Notebook on an antibody Fv against a MoaD/ThiS family protein

The target is a MoaD/ThiS family protein from the Terrabacteria group, possibly one domain of a longer chain. Nothing here has been measured: structures and effects on binding alike are computed predictions.

Target sequence: MQVRVRLVAGLSQLAGRPRLELRLEDGATVDDLLRQLGDAHPTLKPGLPSALPVVAGSHARRDQPLHDGDEVSLLSPVAGGAGPTEGGHEWR

The binder is an antibody Fv, a heavy and a light variable domain. Residue numbers simply count along each chain as shown.

Starting design: VH: QVHLVQSGSELKKPGASVKVSCKASGYPIKKKLTKWVRQAPGQGLEWMGWIFGGIGRLAYAQGFTGRFVFSLDTSVDTAFLEISSLKTEDTGIYYCATILRKIRDPRRNRSENKYVWGRGTLVTVSS VL: QSVLTQPPSASGTPGQSVNISCSGSSSNIEDYDIYWYQQLPGTAPKLLIYRNNQHQSGVPDRFSGSKSDTSASLAISGLRSEDEADYYCATEPNAFSPTLFGGGTKLTVL

Co-folded model of the target and the binder:
């Protein structure tokens, strides 16, 4: 299956591009994606354990299965909310 | 079924504040991001930013970093947009939106995104 | 940083085909998928085309999308009066990257 990875902020900088495509085995999980991504792009590897995966606007579990055509957004803990705006917000 | 219910129209004077609500129906609002979009009268759509309770983060588009505040009340599954020190150029329709993931073809195990928009809240700022 | 540019208006007669263009720099559109929205007067935007050329459910086949490295196009064949609306291109609706909308194109069906 084909899955697209969106790298946000600092992860995009480390990879030198904002988006990657990966071919995964059918039934692969988010954890499988992260492992394969780190193997293919070693500069990302230190940031991947703390990366926050989001699929279709929802926080994805690492054991969550992926589907063909999914896009996984990966946020860096350092620069995720720091685009053109301030990051981090508390809510009630 | 998932939908977003926005608060009614607002008429304000310059210098006042307004708080627009966006109630999530059919899901806990903290489990999905909420994005905000503005449309001035006769103008195009402007992305304002997003808030996501499940990861404790938000972001504002350039130009919306000062007087615009996103917040959530997860006890009533409602997102809020507050605009302070209102200006006449803040007049417009304010939409909230979210994304659904649908499995379009079970035999091919293929997914698609469905985009859900609120009906919009008209905010009018005039003296 | 880069702006999506659309013509401010387009027109056609019933039964004709029209194309609405959407352009930007290679860094803004080459790396992003383009989405197309229809906005009928007084309504919220409705997604027509996602990921450059994929139909949202319920969208007629006479709407089609295409993309090159620096530009995208929405084609509407067999124009009908009900197609009169504003049309917006947008970058992929990634929750965490800025969504850039084009300025919109007002389509008139004469």
């Amino acid at each position: 299956m084909q899955v697209r990875v969106r790298l946000v902020a600092g992860l995009s900088q480390l990879a030198g591009r904002p988006r990657l495509e990966l071919r995964l085995e059918d039934g692969a999980t988010v954890d499988d994606l992260l492992r394969q991504l780190g193997d293919a792009h070693p500069t990302l590897k230190p940031g991947l354990p703390s990366a926050l995966p989001v699929v279709a606007g929802s926080h994805a579990r690492r054991d969550q299965p992926l589907h063909d055509g999914d896009e996984v957004s990966l946020l860096s803990p350092v620069a995720g909310g720091a685009g053109p705006t301030e990051g981090g917000h508390e809510w009630r | 079924q998932v939908h977003l219910v926005q608060s009614g129209s607002e008429l304000k004077k310059p210098g006042a504040s307004v708080k627009v609500s966006c109630k999530a129906s059919g899901y806990p609002i903290k489990k999905k991001l909420t994005k905000w979009v503005r449309q001035a009268p006769g103008q195009g759509l402007e992305w304002m930013g997003w808030i996501f309770g499940g990861i404790g983060r938000l972001a504002y588009a350039q130009g919306f970093t000062g007087r615009f505040v996103f917040s959530l009340d997860t006890s009533v599954d409602t997102a809020f947009l507050e605009i302070s020190s209102l200006k006449t150029e803040d007049t417009g329709i304010y939409y909230c939106a979210t994304i659904l993931r649908k499995i379009r073809d079970p035999r091919r195990n293929r997914s698609e995104n469905k985009y859900v928009w609120g009906r919009g809240t008209l905010v009018t700022v005039s003296s | 940083q880069s702006v999506l540019t659309q013509p401010p208006s387009a027109s056609g007669t019933p039964g004709q085909s029209v194309n609405i263009s959407c352009s930007g720099s290679s860094s803004n559109i080459e790396d992003y998928d383009i989405y197309w929205y229809q906005q009928l007067p007084g309504t919220a935007p409705k997604l027509l085309i996602y990921r450059n050329n994929q139909h949202q459910s319920g969208v007629p086949d006479r709407f089609s999308g295409s993309k090159s490295d620096t530009s995208a196009s929405l084609a509407i064949s067999g124009l009908r009066s009900e197609d009169e609306a504003d049309y917006y291109c947008a970058t992929e609706p990634n929750a965490f990257s800025p969504t850039l909308f084009g300025g919109g194109t007002k389509l008139t069906v004469l």

In its predicted pose, the heavy chain covers the target's 54-59 stretch and the loop around H67 to D70. Heavy L33 pairs backbone to backbone with target G57, and heavy F52 packs against V54, G57, S58 and H59. In the third heavy loop, R101 forms a salt bridge with target D70, a hydrogen bond with H67 and packing contacts with V55 and A56. The light chain sits over a basic patch, where light D33 bridges to target R4 and R19 and light E92 to R6. Light F96 fills a greasy area formed by target V8, V54 and L75, beside S73. Each step below makes one or more substitutions in the template, meaning the best design so far.

Step 1 makes one substitution, heavy R57->V, in the second heavy loop. It is predicted to diminish binding, and the template stays. In the template, the R57 side chain hydrogen-bonds to the backbone of target S76 and packs against P77. The variant's placement is too uncertain to read new contacts. A likely reason is that valine is too short and nonpolar to replace that reach.

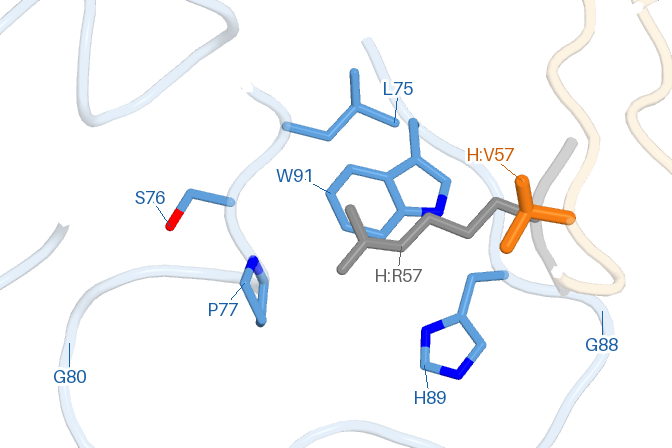
Heavy R57->V in close-up, with the old side chain gray, the new one orange, and target residues including L75, S76 and P77 blue. In every panel, a dashed line is a polar contact in that particular model; some don't hold up in repeat predictions, and the text doesn't count them.

Step 2 combines heavy I55->A, heavy R101->F and heavy N109->R. The trio is inferior to the template by the score, so the template is kept. Heavy I55 had packed on target L52 and H59, R101 had held D70 and H67, and N109 had touched H67 and paired with the D68 backbone. No reliable contacts can be read for the replacements. Phenylalanine cannot form a salt bridge with D70, which may contribute, but the three effects cannot be separated.

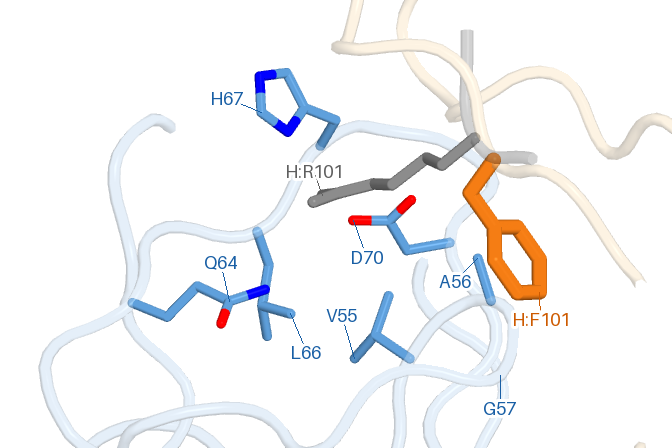
Heavy R101->F laid onto the earlier design's pose, near target V55, A56, H67 and D70.

Step 3 tries heavy S111->K, late in the third heavy loop. By the score this is inferior, and the template is unchanged. S111 pairs through its backbone with target D68 and hydrogen-bonds to D70. Lysine's positive charge might seem to suit two aspartates, yet the model does not settle on a clear placement. Perhaps the much larger side chain disturbs a spot that serine fits.

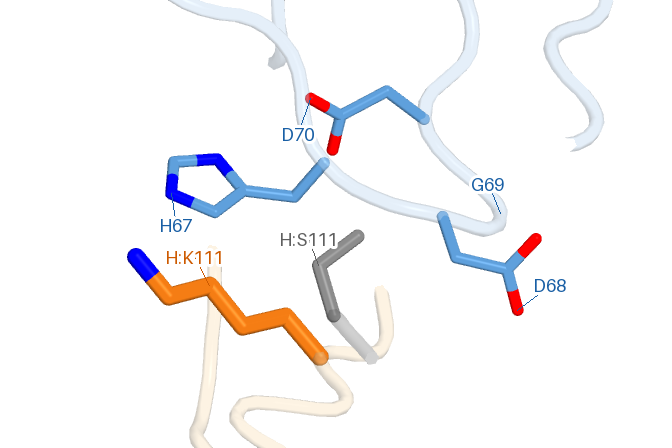
Heavy S111->K in close-up, with target H67, D68, G69 and D70.

Step 4 brings together heavy K32->I, heavy I99->L and light R51->K. Predicted binding is diminished, and the template carries on. The K32 side chain had hydrogen-bonded to S58 and to the backbone of A56, I99 had packed on A56, and light R51 had reached the backbone of G69 while lying against R4. The new contacts are unresolved. Isoleucine cannot replace lysine's hydrogen bonds, a possible factor, though no single substitution can be blamed.

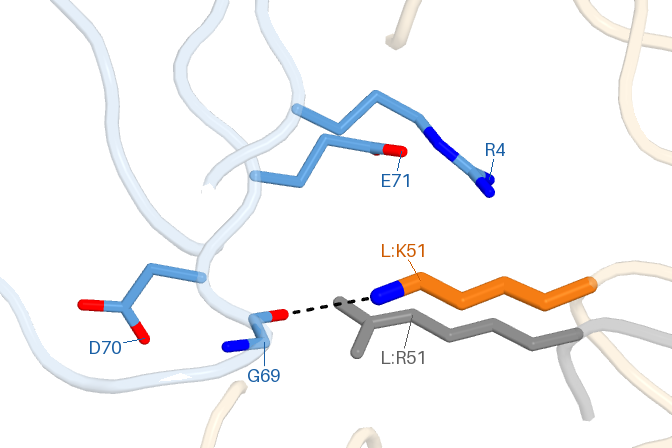
Light R51->K in close-up, with target R4, G69, D70 and E71.

Step 5 places three tyrosines in the heavy chain: R57->Y, L58->Y and R101->Y. The set is inferior by the score, and the template remains. It gives up the R57 contacts with S76 and P77, the packing of L58 on target H89, and the R101 contacts with D70 and H67. The model offers no dependable replacement contacts. Tyrosine carries no positive charge for D70, which may matter, but the substitutions are not tested apart.

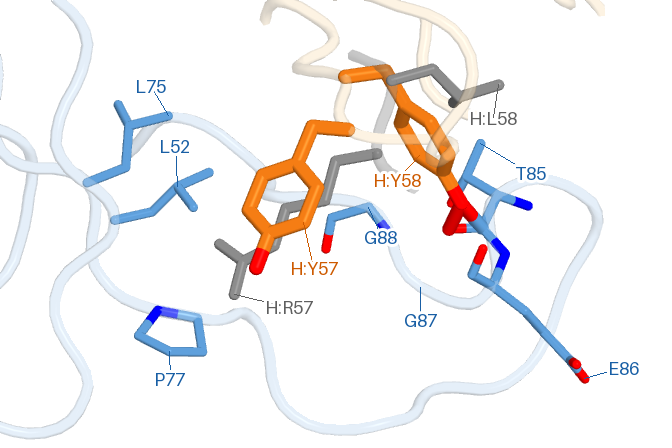
Heavy R57->Y and heavy L58->Y in close-up, with target L75, P77, E86 and H89's neighbors G87 and G88.

Step 6 pairs heavy R110->K with two light-chain substitutions, P93->E and A95->V. It is predicted to boost binding by a large margin, and all three become part of the template. The whole pose shifts. Light E93 now packs on target P18, where P93 had no steady contact, and V95 only grazes E71 and S73. Heavy K110 keeps little of the salt bridge R110 had with D68. Elsewhere, heavy N109 gains a hydrogen bond to H67 and light D33 a salt bridge with R6, while heavy K32 loses its bond to the A56 backbone and heavy L72 its packing on W91. Added negative charge near the basic patch may help, but the credit cannot be divided.

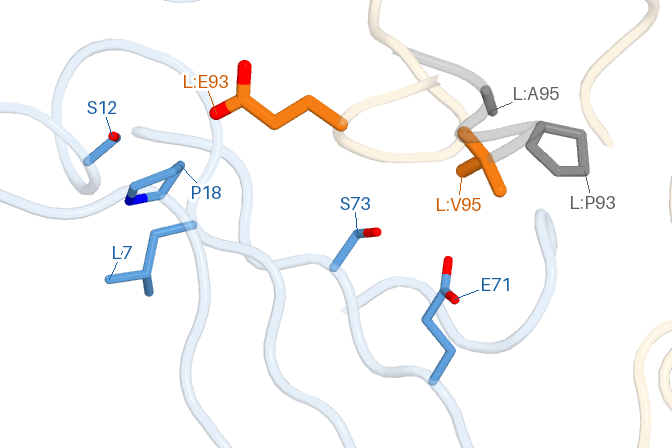
Light P93->E and light A95->V, with the old binder laid onto the new pose, near target P18, E71 and S73.

Step 7 changes only heavy R101->L. It is far inferior by the score, and the template stands. R101 had packed on V55, A56 and H67, hydrogen-bonded to H67 and bridged to D70; leucine keeps only the A56 contact. Heavy S111 also loses a hydrogen bond to the D70 backbone. Since this substitution stands alone, the loss belongs to it, and the missing charge opposite D70 is the likely cause.

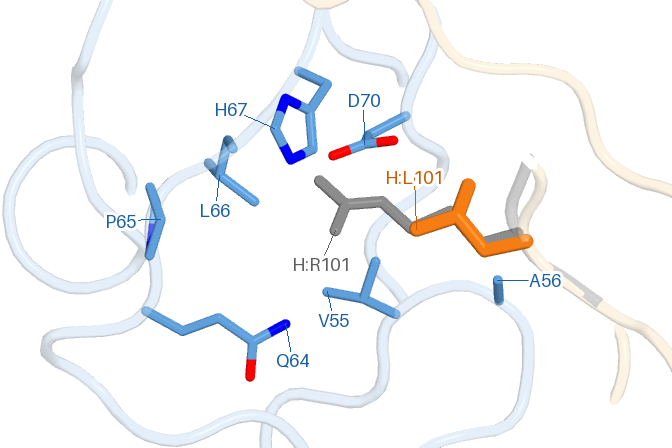
Heavy R101->L in close-up, with target V55, A56, H67 and D70.

Step 8 joins heavy I99->L, heavy R101->N and light D31->S. Predicted binding is strongly diminished, so the template is retained. L99 still packs on A56, as I99 did. N101 also touches A56 but has lost V55, H67 and the salt bridge with D70. Light S31 only brushes R19, where the D31 backbone had made a hydrogen bond. Asparagine is polar but uncharged and shorter than arginine, which may explain much of the drop, though the other two changes could add to it.

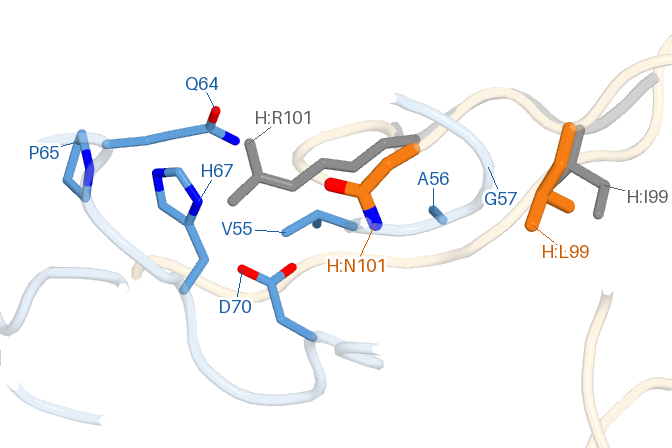
Heavy R101->N and heavy I99->L in close-up, with target A56, H67 and D70.

Step 9 tests heavy W50->L, heavy N109->Q and light D33->N. The combination is inferior by the score, and the template is not replaced. Position 50 has no steady target contact before or after. Q109 still packs on H67 and pairs with the D68 backbone but lacks the hydrogen bond to H67. Light N33 hydrogen-bonds to R4 and E71, whereas D33 had bridged to R4, R6 and R19. Losing that negative charge among three arginines is a plausible cost, even though light D31 picks up a salt bridge with R19.

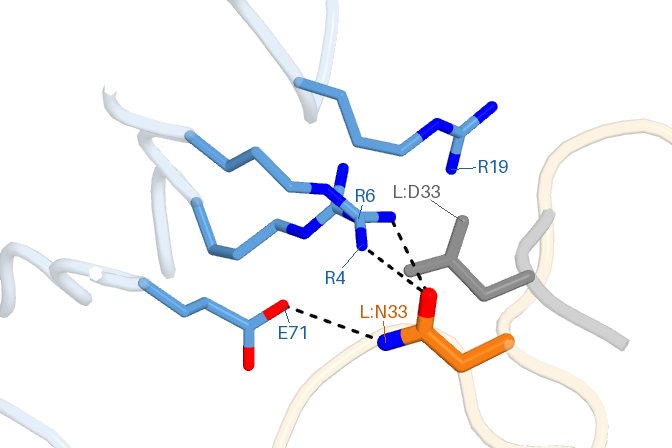
Light D33->N in close-up, with target R4, R6, R19 and E71.

Step 10 makes the single substitution heavy K32->H. It is predicted to boost binding, and H32 enters the template. Histidine keeps the hydrogen bond to S58, so the contacts at position 32 itself do not explain the gain. Around it, heavy K31 pairs backbone to backbone with H59, heavy R101 packs on D70 and light R51 bridges to E71. In exchange, R101 leaves A56 and light D33 loses its bridge to R4.

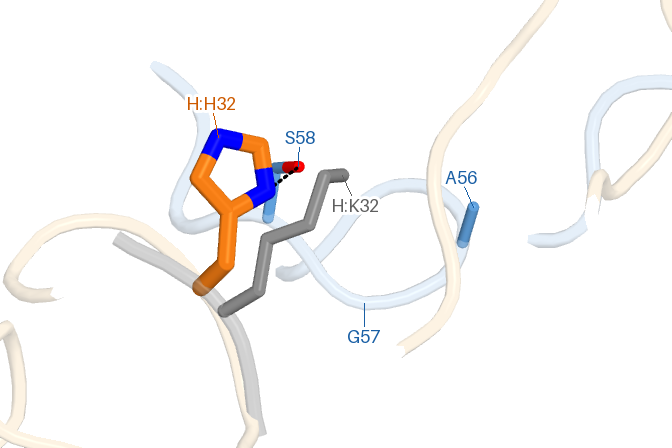
Heavy K32->H in close-up, with target A56, G57 and S58.

Step 11 introduces heavy I51->F, heavy R57->F and heavy R101->Y. This set is far inferior by the score, and the template is left alone. R57 had by now added a salt bridge with target E86 to its S76 and P77 contacts, and R101 still held D70 and H67; I51 had no steady contact. The new placements cannot be trusted. Loss of the R101 charge is again a reasonable suspect, but it is not isolated here.

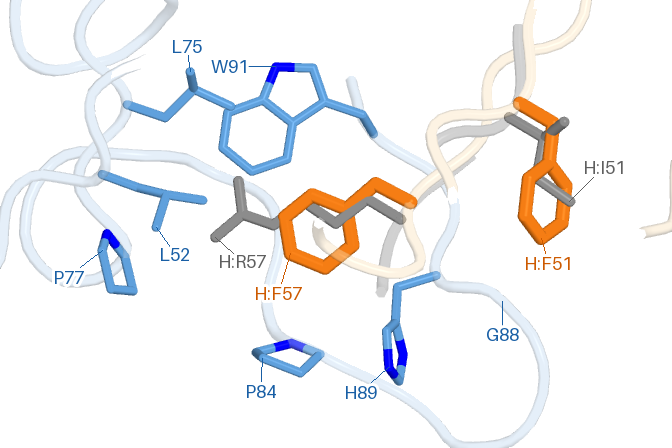
Heavy R57->F and heavy I51->F in close-up, with target L52, L75, P77 and W91.

Step 12 combines heavy H32->N, heavy L33->M and light Q56->P. The score hardly moves, so the template is kept. N32 retains the hydrogen bond to S58 and packs on it as well. M33 preserves the backbone pairing with G57 but not the packing there, and light position 56 touches nothing steadily in either version. The pose shifts, and light F96 gains contact with V8. Keeping both hydrogen bonds may be why little changes.

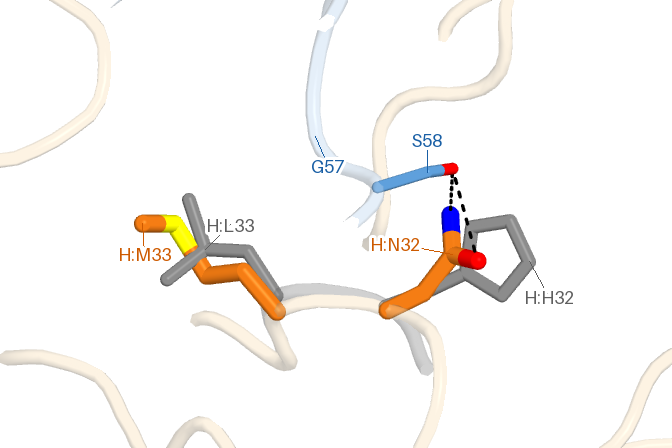
Heavy H32->N and heavy L33->M in close-up, with target G57 and S58.

Step 13 makes heavy R57->M, heavy I99->V and light Y32->G together. The result is superior by the score, and all three join the template. M57 packs on target L75, giving up the R57 contacts with S76, P77 and E86. V99 still packs on A56 and adds backbone pairing with G57. Light position 32 only skims R19 before and after. Heavy K31 now packs on H59 and F52 on L52, while F52 leaves G57 and I55 leaves H59. Methionine's long, greasy side chain suits L75, one possible source of the gain, but the three are not separated.

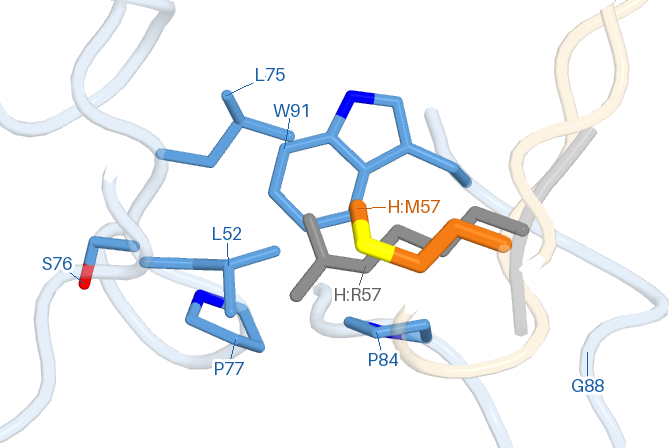
Heavy R57->M in close-up, with target L52, L75, S76 and P77.

Step 14 swaps heavy I103->L. Predicted binding is about level, and the template stays. Both side chains pack on target H67, and their similar size and greasiness may account for the tie. Heavy S111 gains packing on D70 but loses a hydrogen bond to the D68 backbone, and R101 no longer packs on D70.

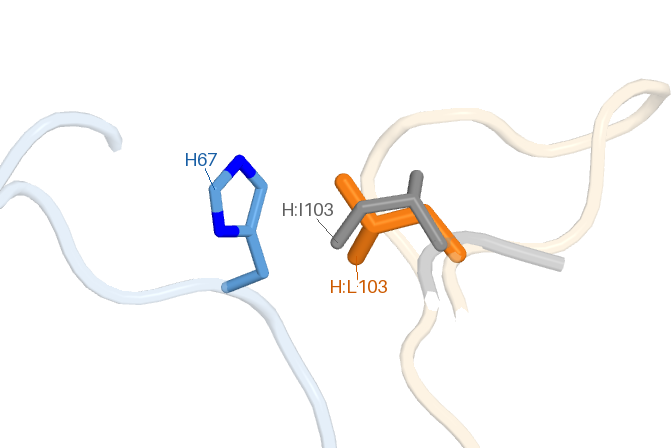
Heavy I103->L in close-up, with target H67.

Step 15 turns to heavy N109->P. There is no clear change in predicted binding, and the template is not updated. N109 had hydrogen-bonded to H67, packed on it and paired with the D68 backbone; P109 makes only slight contact with either. Heavy K31 loses its packing on H59, and S111 loses hydrogen bonds to the backbones of D68 and D70 while packing on G69 and D70. Those new contacts may offset the losses, but the contacts do not settle why the score holds.

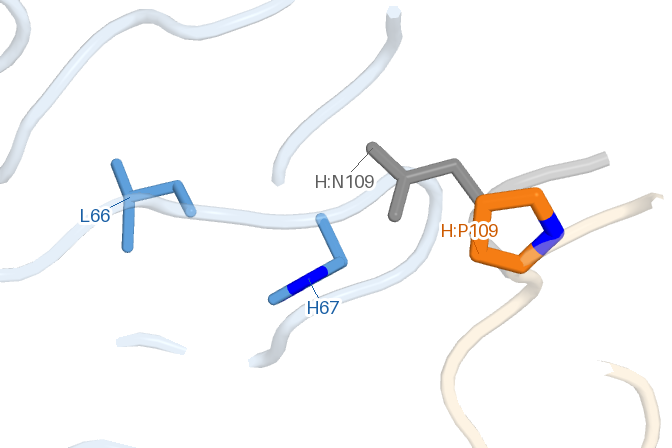
Heavy N109->P in close-up, with target L66 and H67.

The best design is therefore the template from step 13, predicted to be far superior to the starting design. It carries heavy K32->H, R57->M, I99->V and R110->K, and light Y32->G, P93->E and A95->V.

Final design: VH: QVHLVQSGSELKKPGASVKVSCKASGYPIKKHLTKWVRQAPGQGLEWMGWIFGGIGMLAYAQGFTGRFVFSLDTSVDTAFLEISSLKTEDTGIYYCATVLRKIRDPRRNKSENKYVWGRGTLVTVSS VL: QSVLTQPPSASGTPGQSVNISCSGSSSNIEDGDIYWYQQLPGTAPKLLIYRNNQHQSGVPDRFSGSKSDTSASLAISGLRSEDEADYYCATEENVFSPTLFGGGTKLTVL

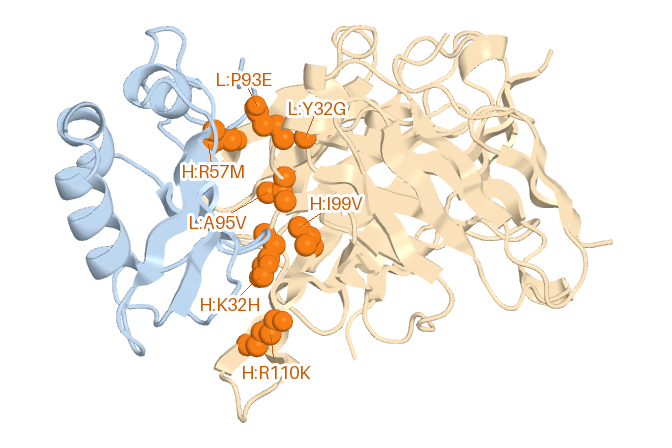
The whole final complex, with the target pale blue, the binder pale orange, and side chains that differ from the start shown as orange spheres.

For this target, the predictions favor a long, positively charged side chain at heavy 101, facing D70 and H67. Leucine alone is costly there, and every set containing phenylalanine, tyrosine or asparagine at that position also scores worse. Heavy 111 favors serine over lysine beside D68 and D70. Heavy 32 favors a polar side chain that can hydrogen-bond to S58: histidine beats lysine, and asparagine holds level in a mixed set, while isoleucine appears only in a losing one.

At heavy 57, short valine is best avoided. Methionine against L75 looks promising, but its gain is shared with two other changes. Heavy 99 needs a small-to-medium greasy residue against A56; valine belongs to a winning set, leucine only to losing ones. Heavy 103 accepts isoleucine or leucine against H67, and heavy 109 tolerates proline as well as asparagine.

On the light chain, the target's R4, R6 and R19 call for negative charge. Aspartate at 33 is the safer choice, since asparagine appears only in a losing set, and glutamate at 93 arrives with the largest gain, though not alone. Light F96 packs on V54 and L75 and is never varied, so its importance remains an inference.